User: The target is a DUF2383 domain-containing protein from Xanthomonadales: MTTNNPELRQEKVETLNELIQATRDSAEFYADAAKAVTNPQLRSLFGEIAESKQGLVGSMSREVRAEAGEPATEGSLRGSLHQFYSTVRAEMAKEHGDYAYVSQLEKSEDRLMAAFHDVIKRDDAPKAVKESLLSYLPKVQQHHDTMRERKWAMEARH

The starting design is a 77-residue minibinder: MLEKMRRMTAELRKSVAGEITEKEYKQKLYEAKQVLEEGLKAPGNAPDEDFNTLAKAYLDVITALDELRDKYDKKFL

Predicted structure:
């Protein structure tokens, strides 16, 4: 859906690109974790979520291209969302064990959810941006819920 | 639609504050899911102010639902 107002179009592209990069980083976290975990069910689950997040990246990238923008691939992130995902990447490089990966991925999902919610809550964010984010939110919520439930299932074994 | 979402949020918050059974918990999950599905299908073209209010109400349902899950998922799942 093409936004008519050039200023609103630019804001939509910038907001989507920030979330594209965060979602792409999230997909990479899952792909990397899938290579490292020992539990084959976790490996399969992480792979499925990585593919689902690449699908979201594709959808958001199509919207950016429809606005004549360039979808983010690298290096355009700003603000605390970029810094948070940099921190998660560093912590995952240090952590070991299947529970540690699940725990860190669940934290990353909390942050991604918060980023979507923050934009949708802002009165000054364009309606077209909020409509797009609302359309993606069920999948983002599904990934979050899946990791939370898995984390709790692993904790219950203690 | 707005009133339905606000009512759902209030019910979810009341359930968080009190005590509910497993059957009541599962019923609330089902009801919240239906309200959220209807909320996503709400017809377009509301004025921006009305849309912002609807979007905020939608997120309020999600937030209240997450709070209820935080309280009861470990207990009942």
């Amino acid at each position: 859906m093409t936004t008519n107002n050039p200023e609103l179009r630019q804001e939509k592209v910038e907001t989507l690109n920030e979330l594209i990069q965060a979602t792409r980083d999230s997909a990479e976290f899952y792909a990397d974790a899938a290579k490292a975990v020992t539990n084959p069910q976790l490996r399969s689950l992480f792979g499925e979520i990585a593919e689902s997040k690449q699908g979201l990246v594709g959808s958001m990238s199509r919207e950016v291209r429809a606005e004549a923008g360039e979808p983010a691939t690298e290096g355009s992130l700003r603000g605390s969302l970029h810094q948070f995902y940099s921190t998660v990447r560093a912590e995952m490089a240090k952590e070991h064990g299947d529970y540690a990966y699940v725990s860190q991925l669940e934290k990353s999902e909390d942050r991604l959810m918060a980023a979507f919610h923050d934009v949708i809550k802002r009165d000054d964010a364009p309606k077209a941006v909020k409509e797009s984010l609302l359309s993606y939110l069920p999948k983002v919520q599904q990934h979050h819920d899946t990791m939370r439930e898995r984390k709790w299932a692993m904790e219950a074994r203690h | 639609m707005l009133e339905k979402m606000r009512r759902m949020t209030a019910e979810l918050r009341k359930s968080v504050a009190g005590e509910i059974t497993e059957k009541e918990y599962k019923q609330k999950l089902y009801e919240a899911k239906q309200v959220l599905e209807e909320g996503l299908k709400a017809p377009g073209n509301a004025p921006d102010e009305d849309f912002n209010t609807l979007a905020k109400a939608y997120l309020d349902v999600i937030t209240a639902l997450d709070e209820l899950r935080d309280k009861y998922d470990k207990k009942f799942l």

Where do they meet?

Advisor: The binder's third helix lies across a mostly helical site. Binder F51 and Y58 rest on target L134, and binder L59 on target H117, I120 and K121. Further along, charged side chains face target D145, R148, W152 and E155. Every residue numbered above 100 is the target's. All structures and binding effects here are inferred by computation, not observed.

User: Does K74->E leave binding intact?

Advisor: No, it is predicted to impair binding. K74, in helix 3, lies against W152 and forms a salt bridge with E155. Glutamate may repel E155, but this candidate has no reliable modelled pose, so that reason is tentative. The starting design remains the parent.

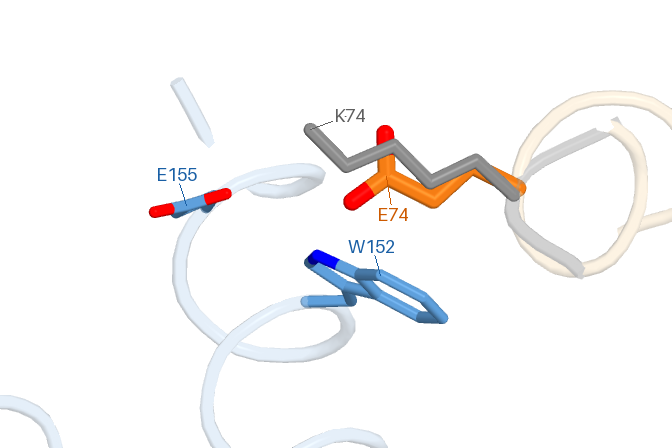
K74->E laid onto the parent's pose near W152 and E155, with the old side chain gray, the new one orange and target residues blue. In every panel, a dashed line is a polar contact in that particular model; the text counts only contacts that most of the models share.

User: In which direction does K33->E push binding?

Advisor: Downward, in the prediction, so it is dropped. Neither residue at this helix 2 position keeps a target contact. R148 switches its salt bridge from binder D73 to D66, which does not clearly explain the loss.

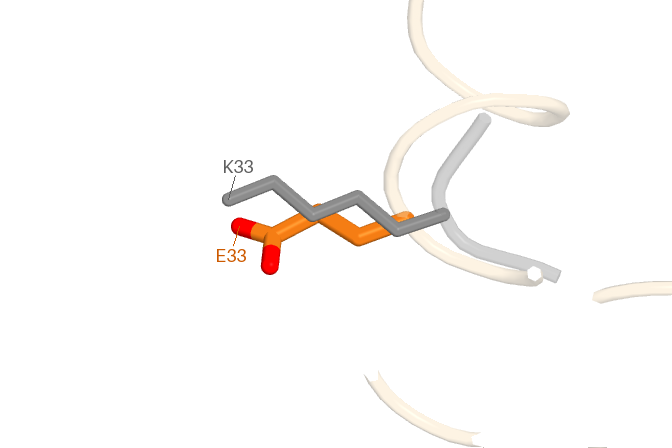
K33->E, with no target residue close enough to draw.

User: Is G44->L deleterious to binding?

Advisor: No, it is predicted to be highly advantageous. Glycine in helix 2 makes no lasting contact, whereas leucine packs against E131 and L134, probably burying more of the nonpolar patch that F51 and Y58 use. This candidate becomes the parent.

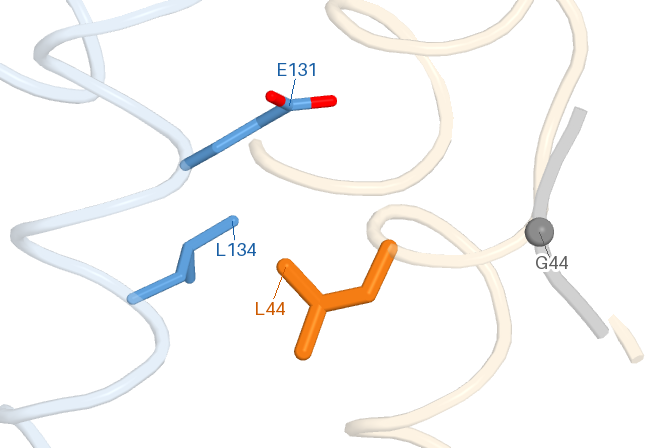
G44->L near target E131 and L134, with the old binder laid onto the new pose.

User: Is binding enhanced by D73->G?

Advisor: Yes, predicted binding is enhanced. Aspartate in helix 3 pairs with R148 and rests on W152, while glycine only grazes W152. Binder K74 gains packing on E155 and L77 on A153, though L40 leaves P138. R69 loses both a backbone hydrogen bond to R148 and its like-charge approach to it. Removing the side chain may let the helix end settle better. The change is carried forward.

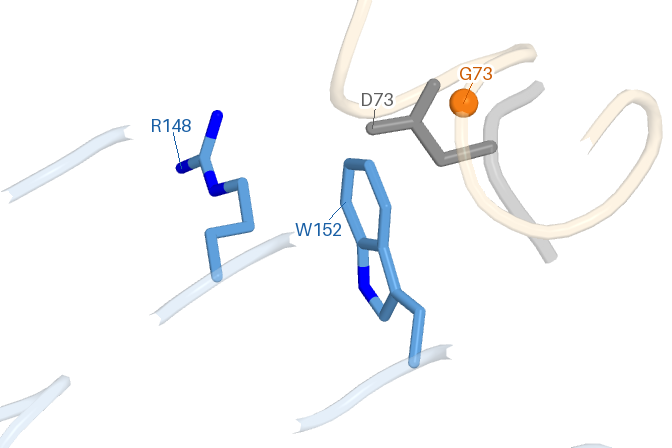
D73->G beside target R148 and W152.

User: Does P43->T leave binding intact?

Advisor: Yes, and it improves computed binding. Proline in helix 2 packs against L134; threonine hardly reaches it, but binder L40 regains P138. Proline strains helices, so replacing it may seat its neighbours better. This is the new parent.

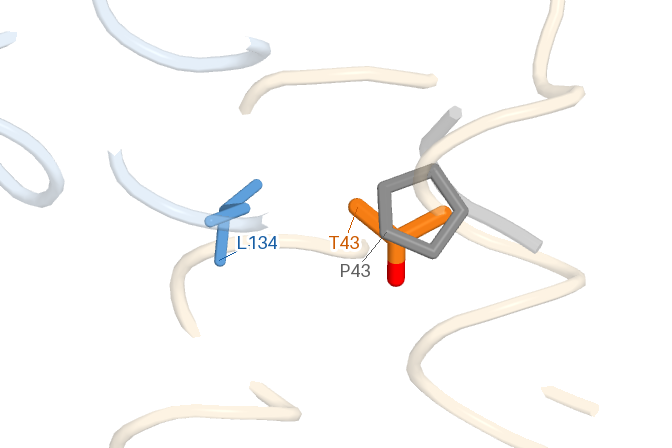
P43->T beside target L134.

User: Which way does D66->K push binding?

Advisor: Nowhere; the prediction stays put, and so does the parent. Aspartate in helix 3 sits near negative D145, and lysine near positive R148, apparently trading one repulsion for another.

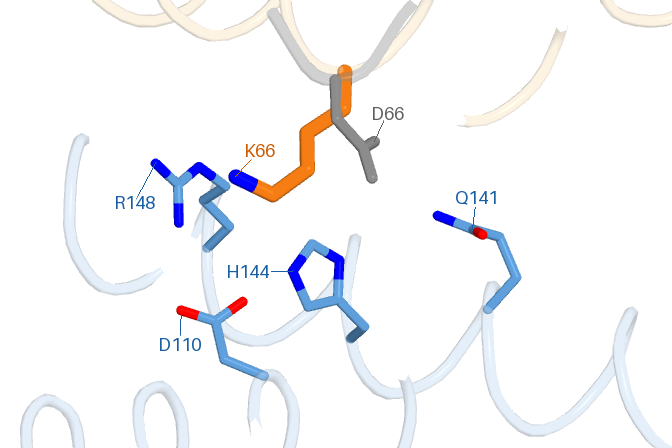
D66->K among target D110, Q141, H144 and R148.

User: Is T43->V deleterious?

Advisor: No, it is modelled as neutral. The two similarly shaped side chains only brush L134, suggesting that threonine's hydroxyl adds little. T43 stays.

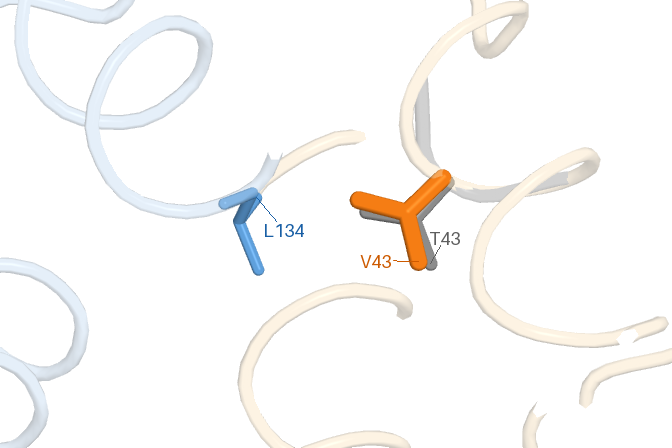
T43->V beside target L134.

User: Does K74->M enhance binding?

Advisor: No, predicted binding is essentially unaltered. Methionine loses the salt bridge but still lies against W152 and E155, so packing seems sufficient here. The parent keeps lysine.

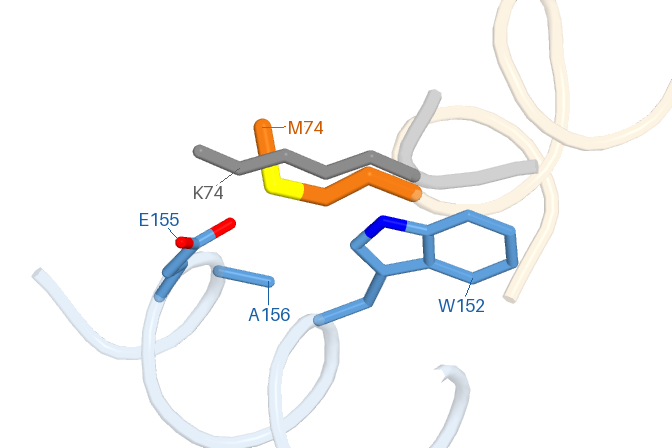
K74->M near target W152, E155 and A156.

User: Does R69->M leave binding intact?

Advisor: Yes, essentially untouched in the prediction. This helix 3 position exchanges a salt bridge with D145 for packing on R148, while binder D66 gains a bridge to R148. These effects may cancel, and R69 stays.

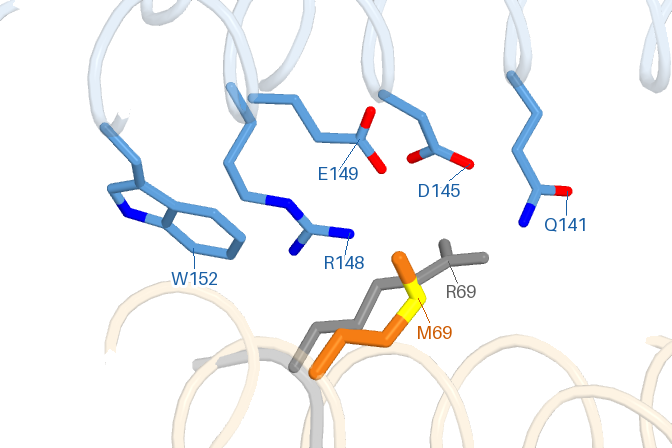
R69->M among target Q141, D145, R148, E149 and W152.

User: In which direction does A17->S move binding?

Advisor: Neither way, as computed. Alanine and serine alike make no stable target contact from this spot in helix 1. The parent stands.

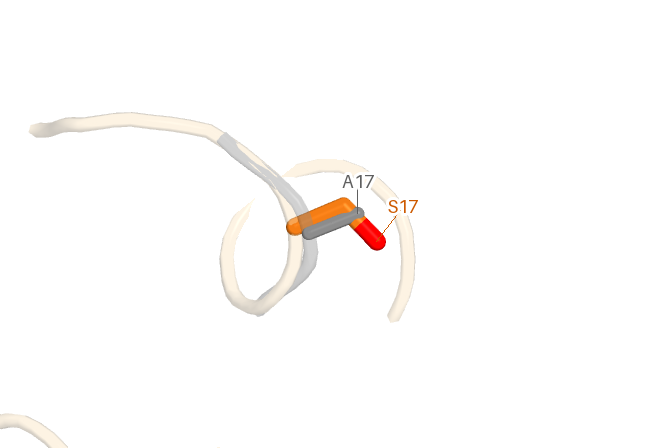
A17->S, with no target residue near enough to show.

User: Is L59->K deleterious to binding?

Advisor: Yes, it is predicted to be severely deleterious, and is dropped. Leucine in helix 3 nestles against H117, I120 and K121. Lysine keeps H117 and K121 but loses I120, and binder K56 loses its salt bridge with D123. The likely cost is placing a charge on a nonpolar patch, next to positive K121.

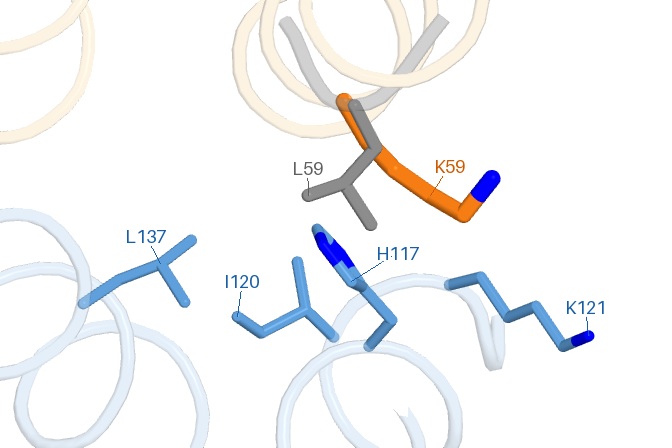
L59->K among target H117, I120, K121 and L137.

User: Is binding enhanced by K74->R?

Advisor: No, it is expected to be about the same. Arginine, also long and positive, preserves the W152 packing and the E155 salt bridge. K74 stays.

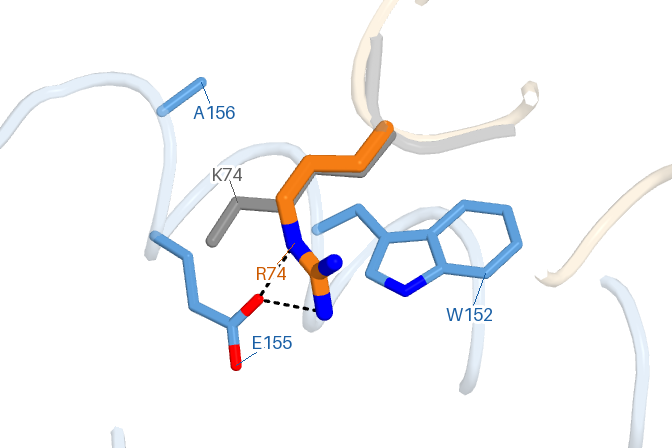
K74->R near target W152, E155 and A156.

User: Does binding stay intact with N52->E?

Advisor: Yes, modelled binding hardly moves. Asparagine in helix 3 hydrogen-bonds to K130, whereas glutamate packs against it and forms a salt bridge. Binder K56 loses its bridge to D123, perhaps offsetting that gain. The parent is unchanged.

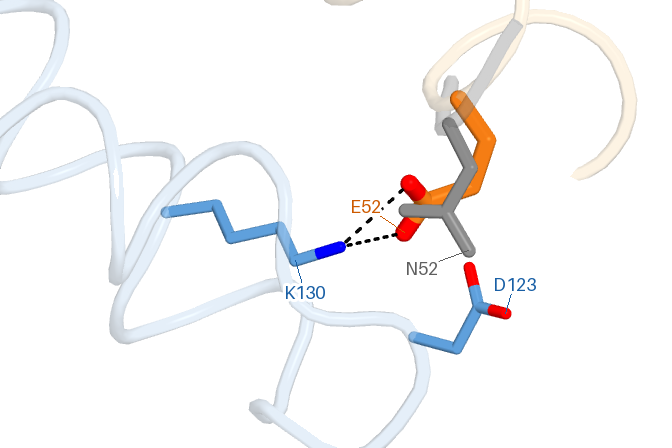
N52->E near target D123 and K130.

User: Where does D66->Q push binding?

Advisor: Nowhere, by prediction. Glutamine removes the like charge near D145 but only skims Q141, H144, D145 and R148. Binder R69 gains packing on D145 and a bridge to E149, with no evident net benefit, so D66 stays.

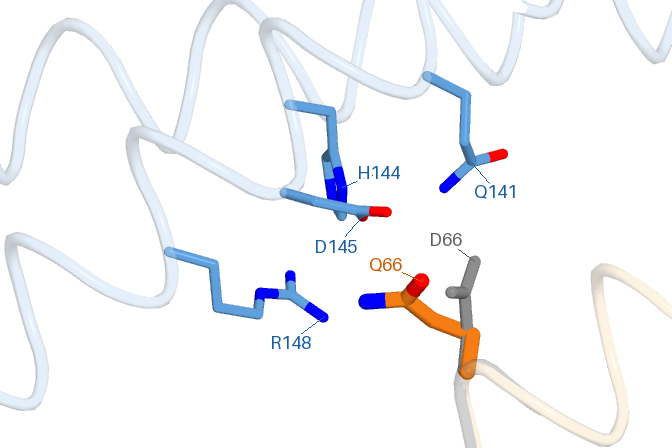
D66->Q among target Q141, H144, D145 and R148.

User: Is D66->N deleterious?

Advisor: No, it is computed to be neutral, and is not kept. Asparagine replaces the like-charge approach to D145 with a hydrogen bond to Q141, and R69 again reaches E149. The position seems tolerant of varied polar side chains.

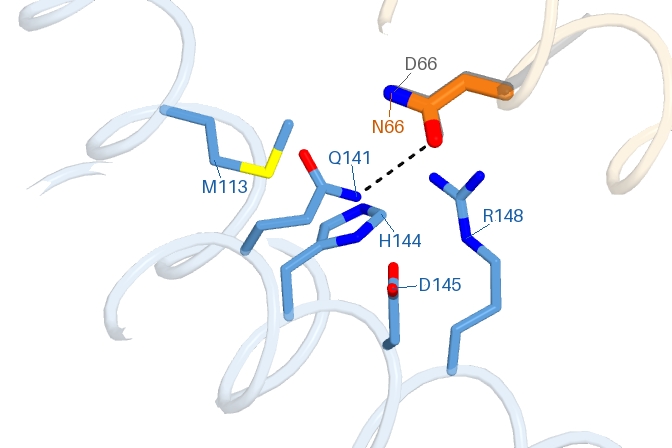
D66->N among target M113, Q141, H144, D145 and R148.

User: Does L59->N enhance binding?

Advisor: No, predicted binding is greatly diminished, so leucine stays. Asparagine still touches H117 and I120 and adds a hydrogen bond to H117, but loses K121. Together with the lysine candidate, this suggests that polar groups cannot replace leucine's hydrophobic bulk.

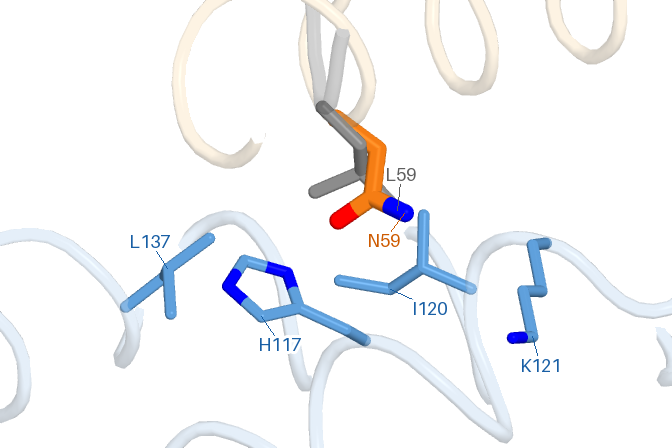
L59->N among target H117, I120, K121 and L137.

User: Does K56->Q leave binding intact?

Advisor: Yes, it is predicted to be essentially untouched. Lysine in helix 3 bridges to D123 in a target loop, while glutamine merely grazes K121. That bridge may be worth little because water competes for both charges. The parent retains K56.

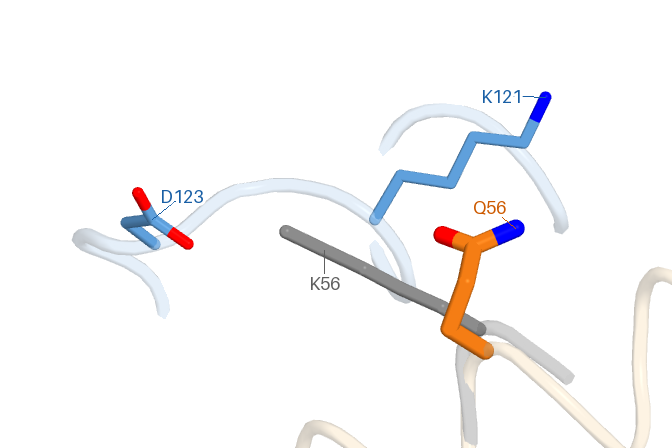
K56->Q near target K121 and D123.

User: In which direction does D70->E push binding?

Advisor: Computed binding stays put. Either acid pairs with R148 from helix 3, so the extra length appears unimportant. D70 remains.

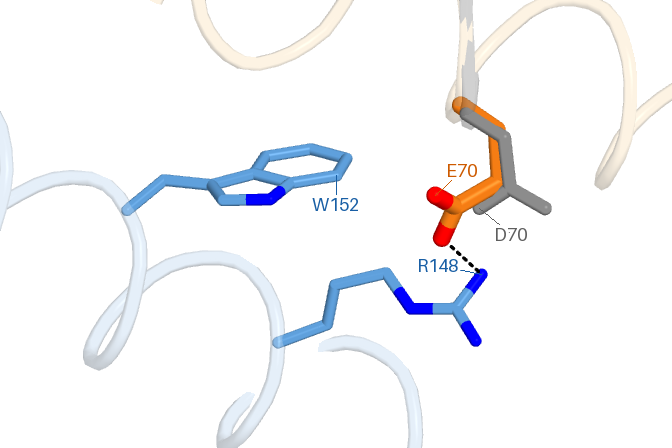
D70->E near target R148 and W152.

User: Is K74->L deleterious to binding?

Advisor: No, it is neutral in the prediction, and the parent stands. Leucine gives up E155 but packs against W152 and A156, again suggesting that the salt bridge is dispensable.

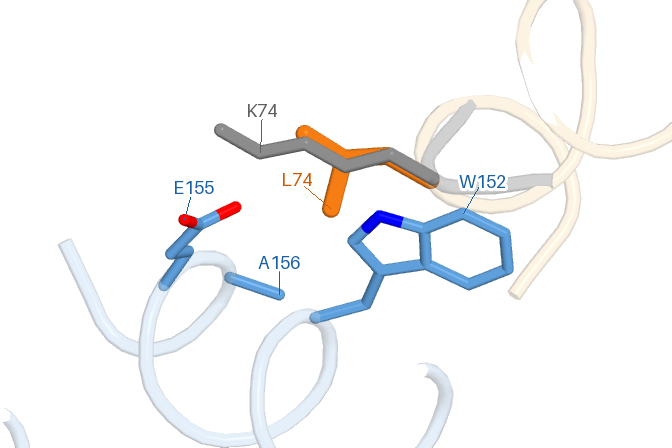
K74->L near target W152, E155 and A156.

User: Which design ranks best overall?

Advisor: The P43->T/G44->L/D73->G candidate, which has a confidently modelled interface and is predicted to bind far better than the start: MLEKMRRMTAELRKSVAGEITEKEYKQKLYEAKQVLEEGLKATLNAPDEDFNTLAKAYLDVITALDELRDKYGKKFL

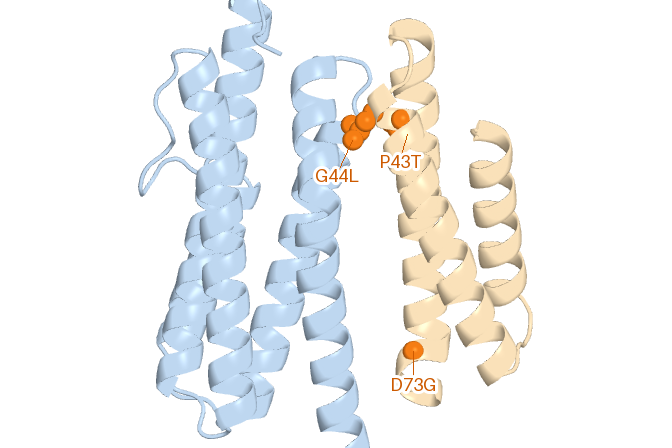
The final complex, target pale blue and binder pale orange, with side chains that differ from the start as orange spheres.

User: What does this target want from a binder?

Advisor: The predictions favor two hydrophobic anchors: binder L59 against target H117, I120 and K121, and binder L44 against target E131 and L134. Binder L40, F51 and Y58 also surround L134, though no candidate tests them. Threonine or valine is favored over proline at binder position 43, and glycine over aspartate at 73. Position 74 suits a side chain that can lie on target W152, whether lysine, arginine, methionine or leucine.

The polar contacts look more forgiving, since the changes tried at binder positions 52, 56, 66, 69 and 70 leave predicted binding about level. The predictions argue against lysine or asparagine at 59 above all, and also against glycine at 44, glutamate at 74 beside target E155 and, for unclear reasons, glutamate at 33.